# Side-chain recognition between a minibinder and a four helix bundle protein

The target is a bacterial four helix bundle protein.

Target sequence: MNENKRKFDLEDRFVDYTCRMIDVVEALPNTRAGNYIAGQLIKSCHSPTFNYGEAQAAESKNDFIHKMGVVLKELKECRTALKIIIKKELIKPVSKITDIFKETEELIAIIAKSINTAKNNKNASKP

Starting binder sequence: MPKRDPKAAKQAKKLLRIVERFLENGQLSKKQVKKIKKKFEKEAYYSKAGLLETAHLVWELMQQ

Predicted starting complex, target first:
Amino acid sequence: MNENKRKFDLEDRFVDYTCRMIDVVEALPNTRAGNYIAGQLIKSCHSPTFNYGEAQAAESKNDFIHKMGVVLKELKECRTALKIIIKKELIKPVSKITDIFKETEELIAIIAKSINTAKNNKNASKP
Amino acid sequence: MPKRDPKAAKQAKKLLRIVERFLENGQLSKKQVKKIKKKFEKEAYYSKAGLLETAHLVWELMQQ
């Protein structure tokens, strides 16, 4: 099994996430509400991926934790936009959104865990 | 001429449609769209990184 490959592929998973969110933005209706959410999402859909890539080039553990915190915040913003899309039925049927919503929540959980792990290792190495 | 990345190019075409929609609805100006299209020609079709940099440029210009 490719468990190590899956672990190292998280950056690629984020790129795929951005691509899937671009599909969501394209599907939004050309209405005032749809265009507002489309603008918000186009920012949010690239931003977790961009900042995750920056975190992989972090200069220190503190820098890594900081950049991963930005990723987490931006993923939560994506989740909020998706909740609005679902609640206002801006994309129909809602089943088009449930898979990417689940992926958003999975990525949130992964990033939160990575931050906690990094903080625990930092604390453990202090006298 | 560098080879296009098929996955990046597919998504770049979708992003371009979104950019043109934003031009039509006033969220981007003609000048901003011209700048974005140059980025598409140089980068977005050729790698996932180029696609992401192009999406970042769209975001930056929408803040103006």

Every structure and every judgment of binding here comes from computation rather than measurement.

## 1. F22D

In the binder's first helix, F22 rests against target residues A38, G39 and I42. With aspartate in its place, predicted affinity is far lower, and the starting design remains the running best. The model cannot place this mutant on the target with confidence. A short, charged side chain is probably a poor cover for a nonpolar patch that suits an aromatic ring.

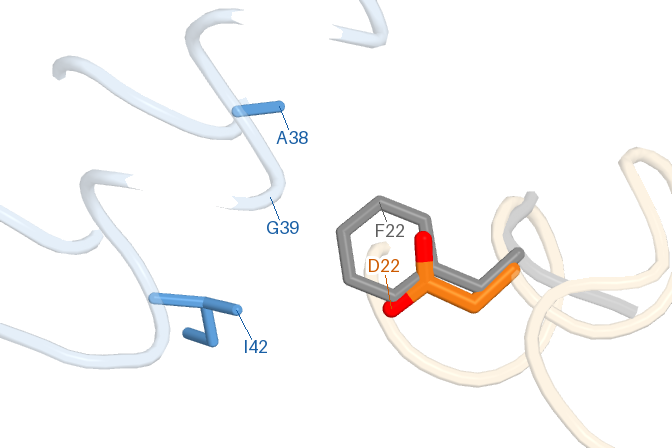
F22D beside target A38, G39 and I42, with the old side chain in gray, the new one in orange and target residues in blue. Here and below, any dashes link polar atoms that lie close in one sampled model; the description keeps to bonds found in a majority of the models.

## 2. Q11Y

Binder Q11, also in helix 1, touches target C19. The tyrosine mutant outperforms the start by a wide margin in silico and becomes the running best. Y11 keeps the C19 contact, extends over target I22 and D23, and hydrogen-bonds to D23, while binder K14 gains a salt bridge to target E26. Tyrosine seems to suit this mixed surface by offering a ring to the nonpolar residues and a hydroxyl to the carboxylate.

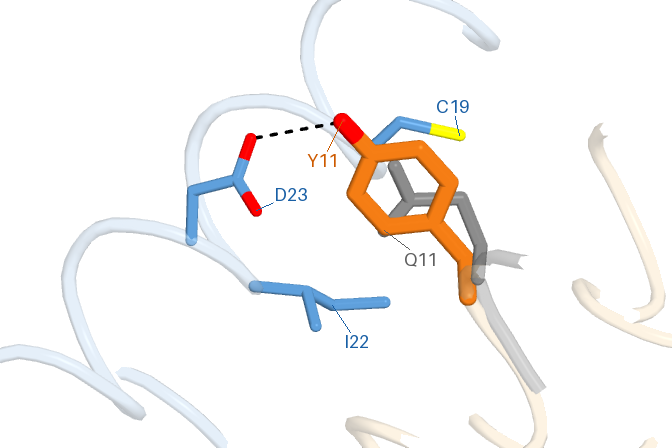
Q11Y with target C19, I22 and D23.

## 3. A55L

The methyl group of A55, in binder helix 3, meets target H46. Substitution by leucine is computed to be favorable and is carried forward. L55 reaches target I42 as well as H46, although binder L52 loses its own contact with H46. The longer aliphatic chain probably fills space that alanine leaves open.

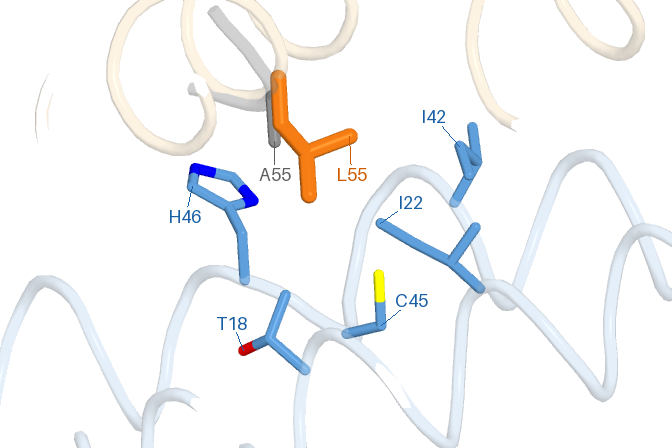
A55L among target T18, I22, I42, C45 and H46.

## 4. Y11F

Binder Y11 lies across target C19, I22 and D23, and this substitution removes the hydroxyl that bonds to D23. The mutant ranks far below the running best, so tyrosine stays. F11 touches the same residues, but the hydrogen bond is gone, as is the salt bridge from binder K14 to target E26. Since the ring contacts survive, much of tyrosine's value appears to lie in its hydroxyl and the polar contacts that accompany it.

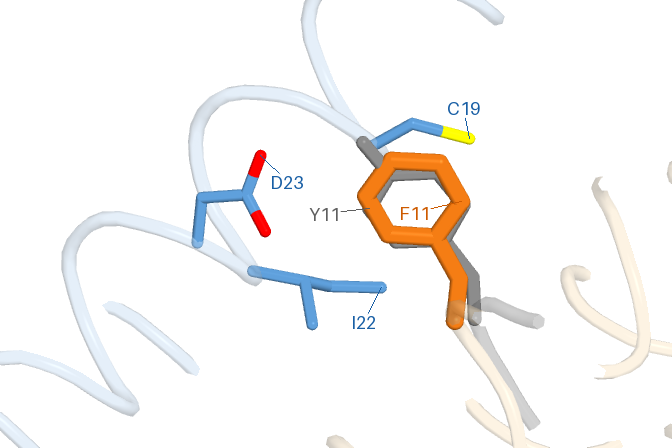
Y11F against target C19, I22 and D23.

## 5. K7Y

Early in binder helix 1, K7 forms a salt bridge with target D16 and touches C19. Tyrosine leaves predicted affinity about the same, and the running best keeps lysine. Y7 hydrogen-bonds to D16 and still meets C19, so one polar interaction plausibly stands in for the other.

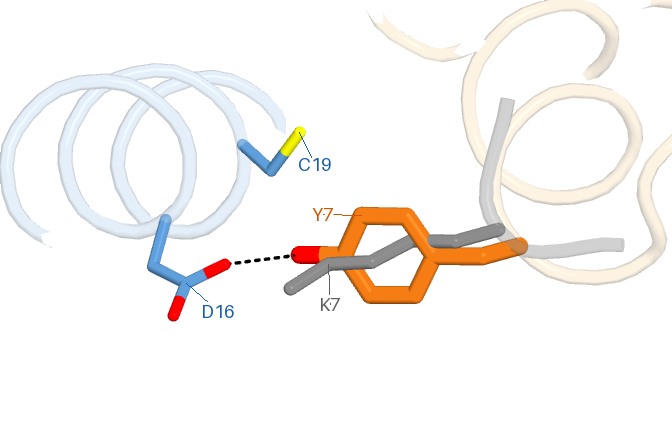
K7Y near target D16 and C19.

## 6. F40I/E53K

F40, in binder helix 2, has no persistent contact with the target, and E53, in helix 3, only grazes target F50. The double mutant ranks higher and becomes the running best. Neither new side chain engages the target steadily, but binder L55 now reaches target I22, and binder V58 meets target I42. A subtle resettling of helix 3 could be responsible, though the contacts offer no direct explanation and neither substitution can be credited alone.

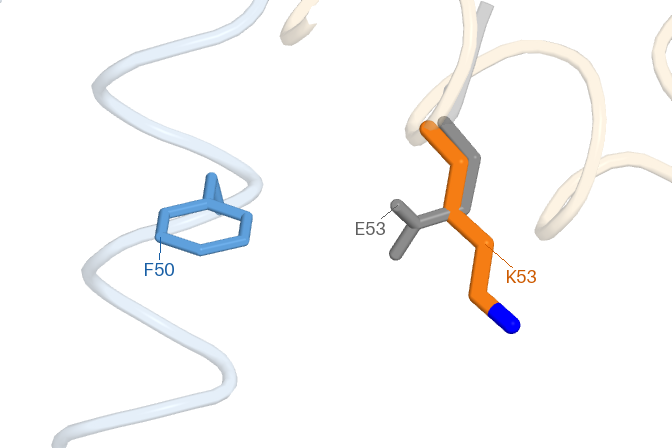
E53K and target F50.

## 7. V58M

Binder V58 sits in helix 3 against target I42. By the model, the methionine mutant is about as likely to bind as the running best, and valine is retained. M58 also touches I42, and its extra length finds no new partner, which may be why so little changes.

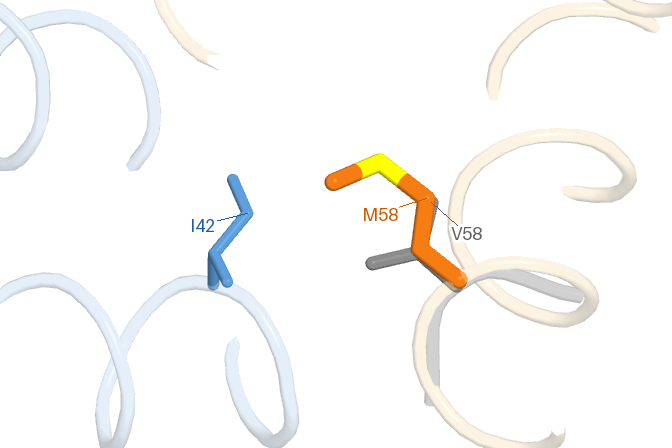
V58M next to target I42.

## 8. R21K/L52N

In binder helix 1, R21 hydrogen-bonds to target N35 and to the backbone of the target's loop residues L28 and P29. Binder L52, in helix 3, contacts target T18 and T49. Together the substitutions are computed to be unfavorable, and neither is kept.

K21 loses the hydrogen bonds and merely brushes target E26, L28, N30 and N35, while N52 retains only T49. Lysine lacks arginine's spread of hydrogen-bond donors, and asparagine offers less nonpolar surface than leucine. Either difference, or both, could account for the result.

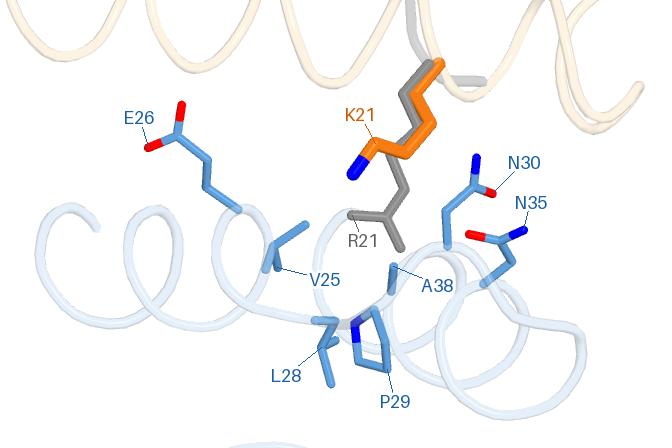
R21K with target V25, E26, L28, P29, N30, N35 and A38.

## 9. L15F

From binder helix 1, L15 leans on target I42. Predicted affinity is lower with phenylalanine, so leucine remains. F15 still touches I42, and the contacts do not explain the decline. The larger ring may simply fit less comfortably in the available space.

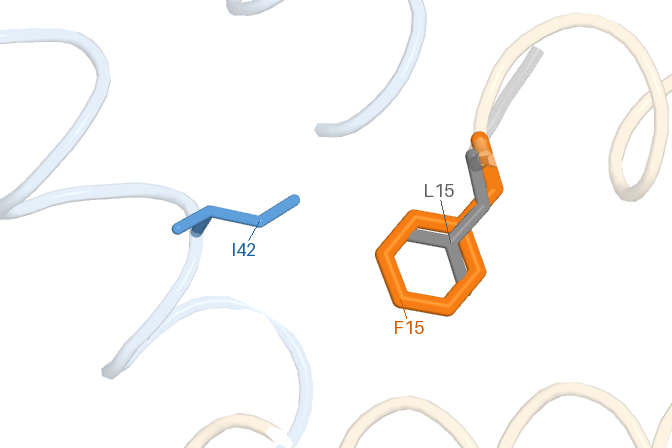
L15F beside target I42.

## 10. R17H

R17, in binder helix 1, forms a salt bridge with target E26. The histidine mutant ranks about level with the running best, which is unchanged. H17 makes only glancing contact with E26. The lost bridge appears dispensable, perhaps because binder K14 also pairs with that glutamate.

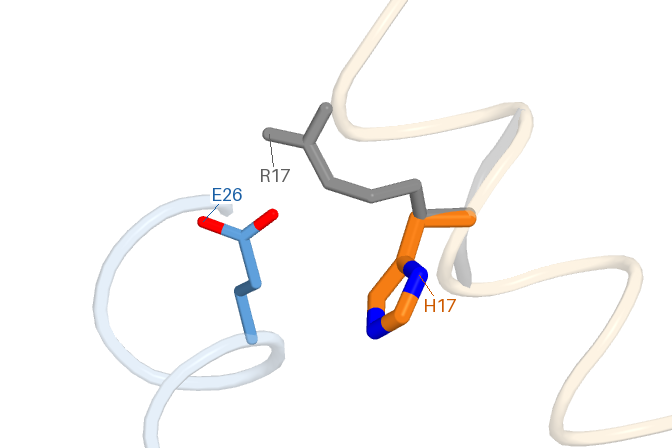
R17H facing target E26.

## 11. L55F

In the running best, binder L55 nestles among target I22, I42, C45 and H46. The phenylalanine mutant underperforms badly in silico and is set aside. F55 has the same neighbors, and binder R21 even gains a contact with target N30, so missing contacts are not the explanation. More likely, a broad, rigid ring is the wrong shape for a recess that accommodates leucine.

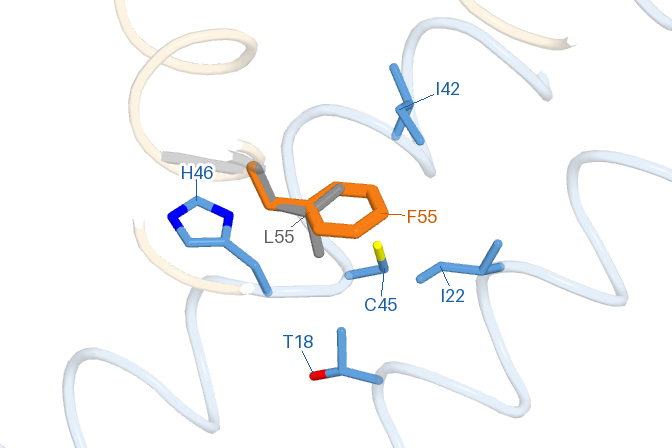
L55F amid target T18, I22, I42, C45 and H46.

## 12. L55Q/M62A

Both substitutions fall in binder helix 3, where L55 contacts target I22, I42, C45 and H46, and M62 lies against target I42 and K43. The model finds this mutant far less likely to bind, and the running best stands.

Q55 keeps only I22 and H46, and A62 has no lasting target contact. Binder V58 also leaves target I42, and binder K7 leaves target C19, while binder R21 and L52 pick up target N30 and V15, respectively. Withdrawal of helix 3's nonpolar cover from I42 is a plausible cause, but the share due to each substitution is unknown.

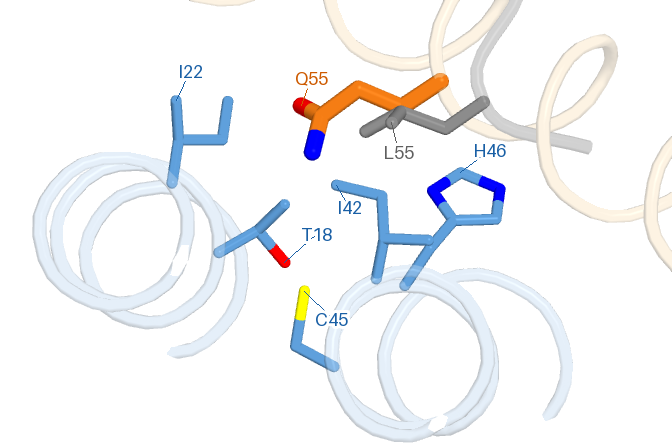
L55Q with target T18, I22, I42, C45 and H46.

## 13. R21W/F22G

Binder R21 bonds to the target's loop backbone and N35, while its neighbor F22 covers target A38, G39 and I42. Replacing them with tryptophan and glycine is computed to be strongly unfavorable, and both original residues stay.

G22 makes no steady contact, but W21 takes over the vacated patch and hydrogen-bonds to N35. The bonds to the loop backbone disappear. Binder K7 also loses target D16 and C19, and binder K14 loses its bridge to target E26, although binder K48 gains one to D16. A single large ring apparently cannot do the work of both original side chains.

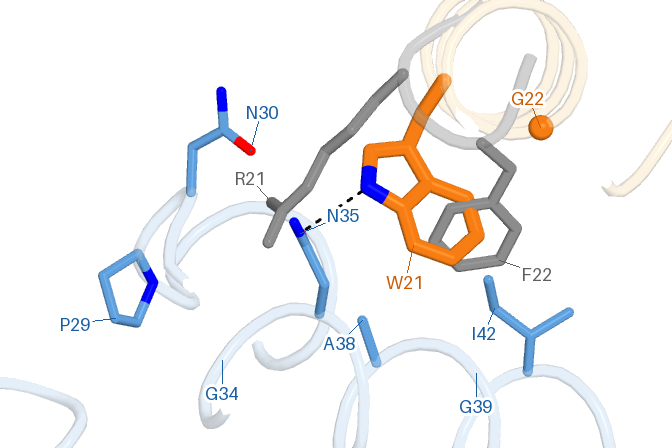
R21W/F22G alongside target P29, N30, G34, N35, A38, G39 and I42.

## 14. K14R/K48R

K14, in binder helix 1, lies along target I22 and E26 and forms salt bridges with D23 and E26. K48, in binder helix 3, touches target V15. The double arginine mutant ranks lower, so both lysines are retained.

R48 still meets V15. R14 bridges to D23 and touches E26, but loses the E26 salt bridge and the I22 contact, and binder K7 disengages from target D16 and C19. Because charge is conserved, side-chain geometry is the likelier cause, though neither position is tested alone.

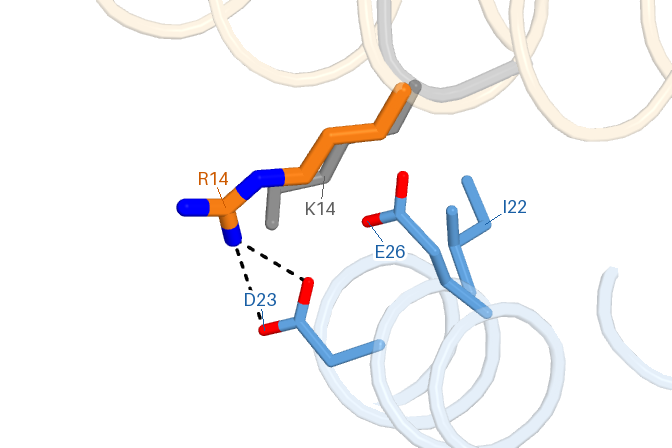
K14R near target I22, D23 and E26.

## 15. F22K

Lysine now replaces the binder ring that covers target A38, G39 and I42. Predicted affinity is much lower, and F22 remains in the running best. K22 reaches only I42. Binder Q27 loses a hydrogen bond to the backbone of target N35, and binder V58 parts from target I42. Taken with F22D, this suggests that the patch prefers a broad nonpolar face to a charge of either sign.

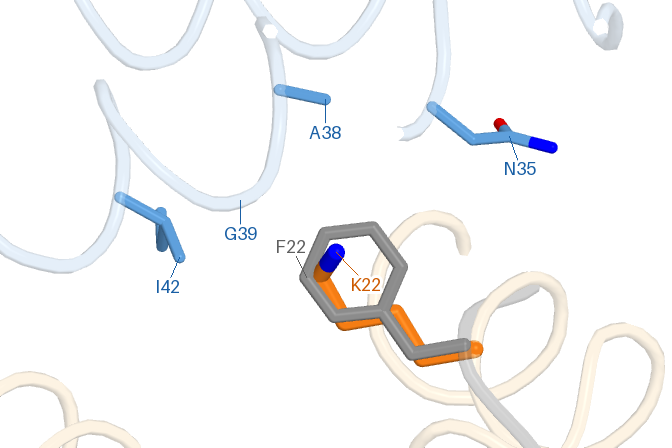
F22K against target N35, A38, G39 and I42.

## 16. R21E/M62L

Binder R21 donates hydrogen bonds to target L28, P29 and N35, and binder M62 contacts target I42 and K43. This mutant greatly underperforms the running best in silico and is not adopted.

E21 has no stable partner on the target, and L62 only skims target G39 and I42. Binder I18 loses its contact with target E26, binder N25 its hydrogen bond to target N35, and binder L55 its contact with target I42. Glutamate's inability to donate hydrogen bonds to backbone carbonyls probably matters, but leucine's shorter reach may also contribute.

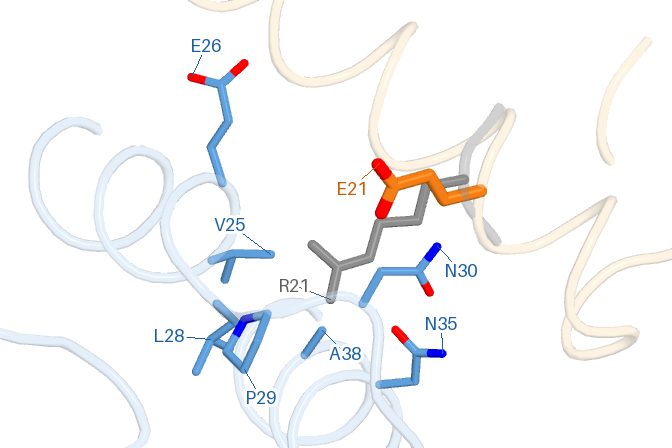
R21E among target V25, E26, L28, P29, N30, N35 and A38.

## What the target asks of a binder

The best design overall carries Q11Y/F40I/E53K/A55L. It ranks far higher than the start, and its interface is predicted with confidence.

Final binder sequence: MPKRDPKAAKYAKKLLRIVERFLENGQLSKKQVKKIKKKIEKEAYYSKAGLLKTLHLVWELMQQ

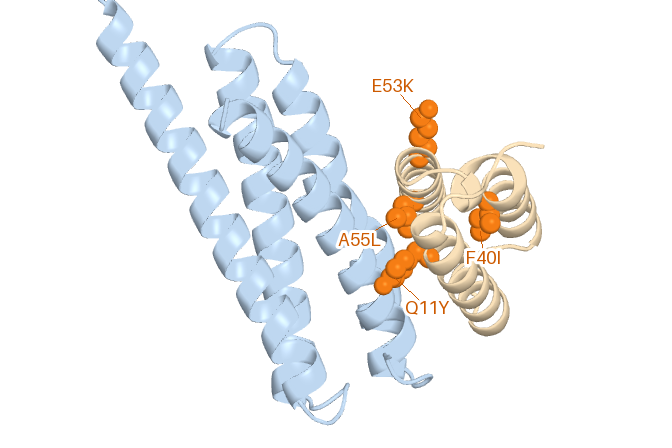
The whole final complex, with the target in pale blue, the binder in pale orange and side chains that differ from the start as orange spheres.

The predictions favor a nonpolar center around target I42, supplied by binder L15, I18 and F22 from helix 1 and L55, V58 and M62 from helix 3. Among the residues tried, phenylalanine is preferred at binder position 22 and leucine at 15 and 55, whereas 58 accepts valine or methionine. Binder H56 and W59 extend the interface over target H46, although their importance is untested.

Around this center, the model favors well-placed polar groups. The clearest is tyrosine at binder position 11, with its hydroxyl bonded to target D23. Arginine at binder position 21, bonding to the target's loop, and lysine at 14, pairing with target D23 and E26, also appear preferred, though that evidence comes from double mutants. Binder positions 7 and 17 are more tolerant, and F40I/E53K is favored as a pair without steady target contact.

The predictions argue against a charge at binder position 22, phenylalanine at 15 or 55, removal of the hydroxyl at 11, and combinations that uncover target I42 or give up the hydrogen bonds to the target's loop.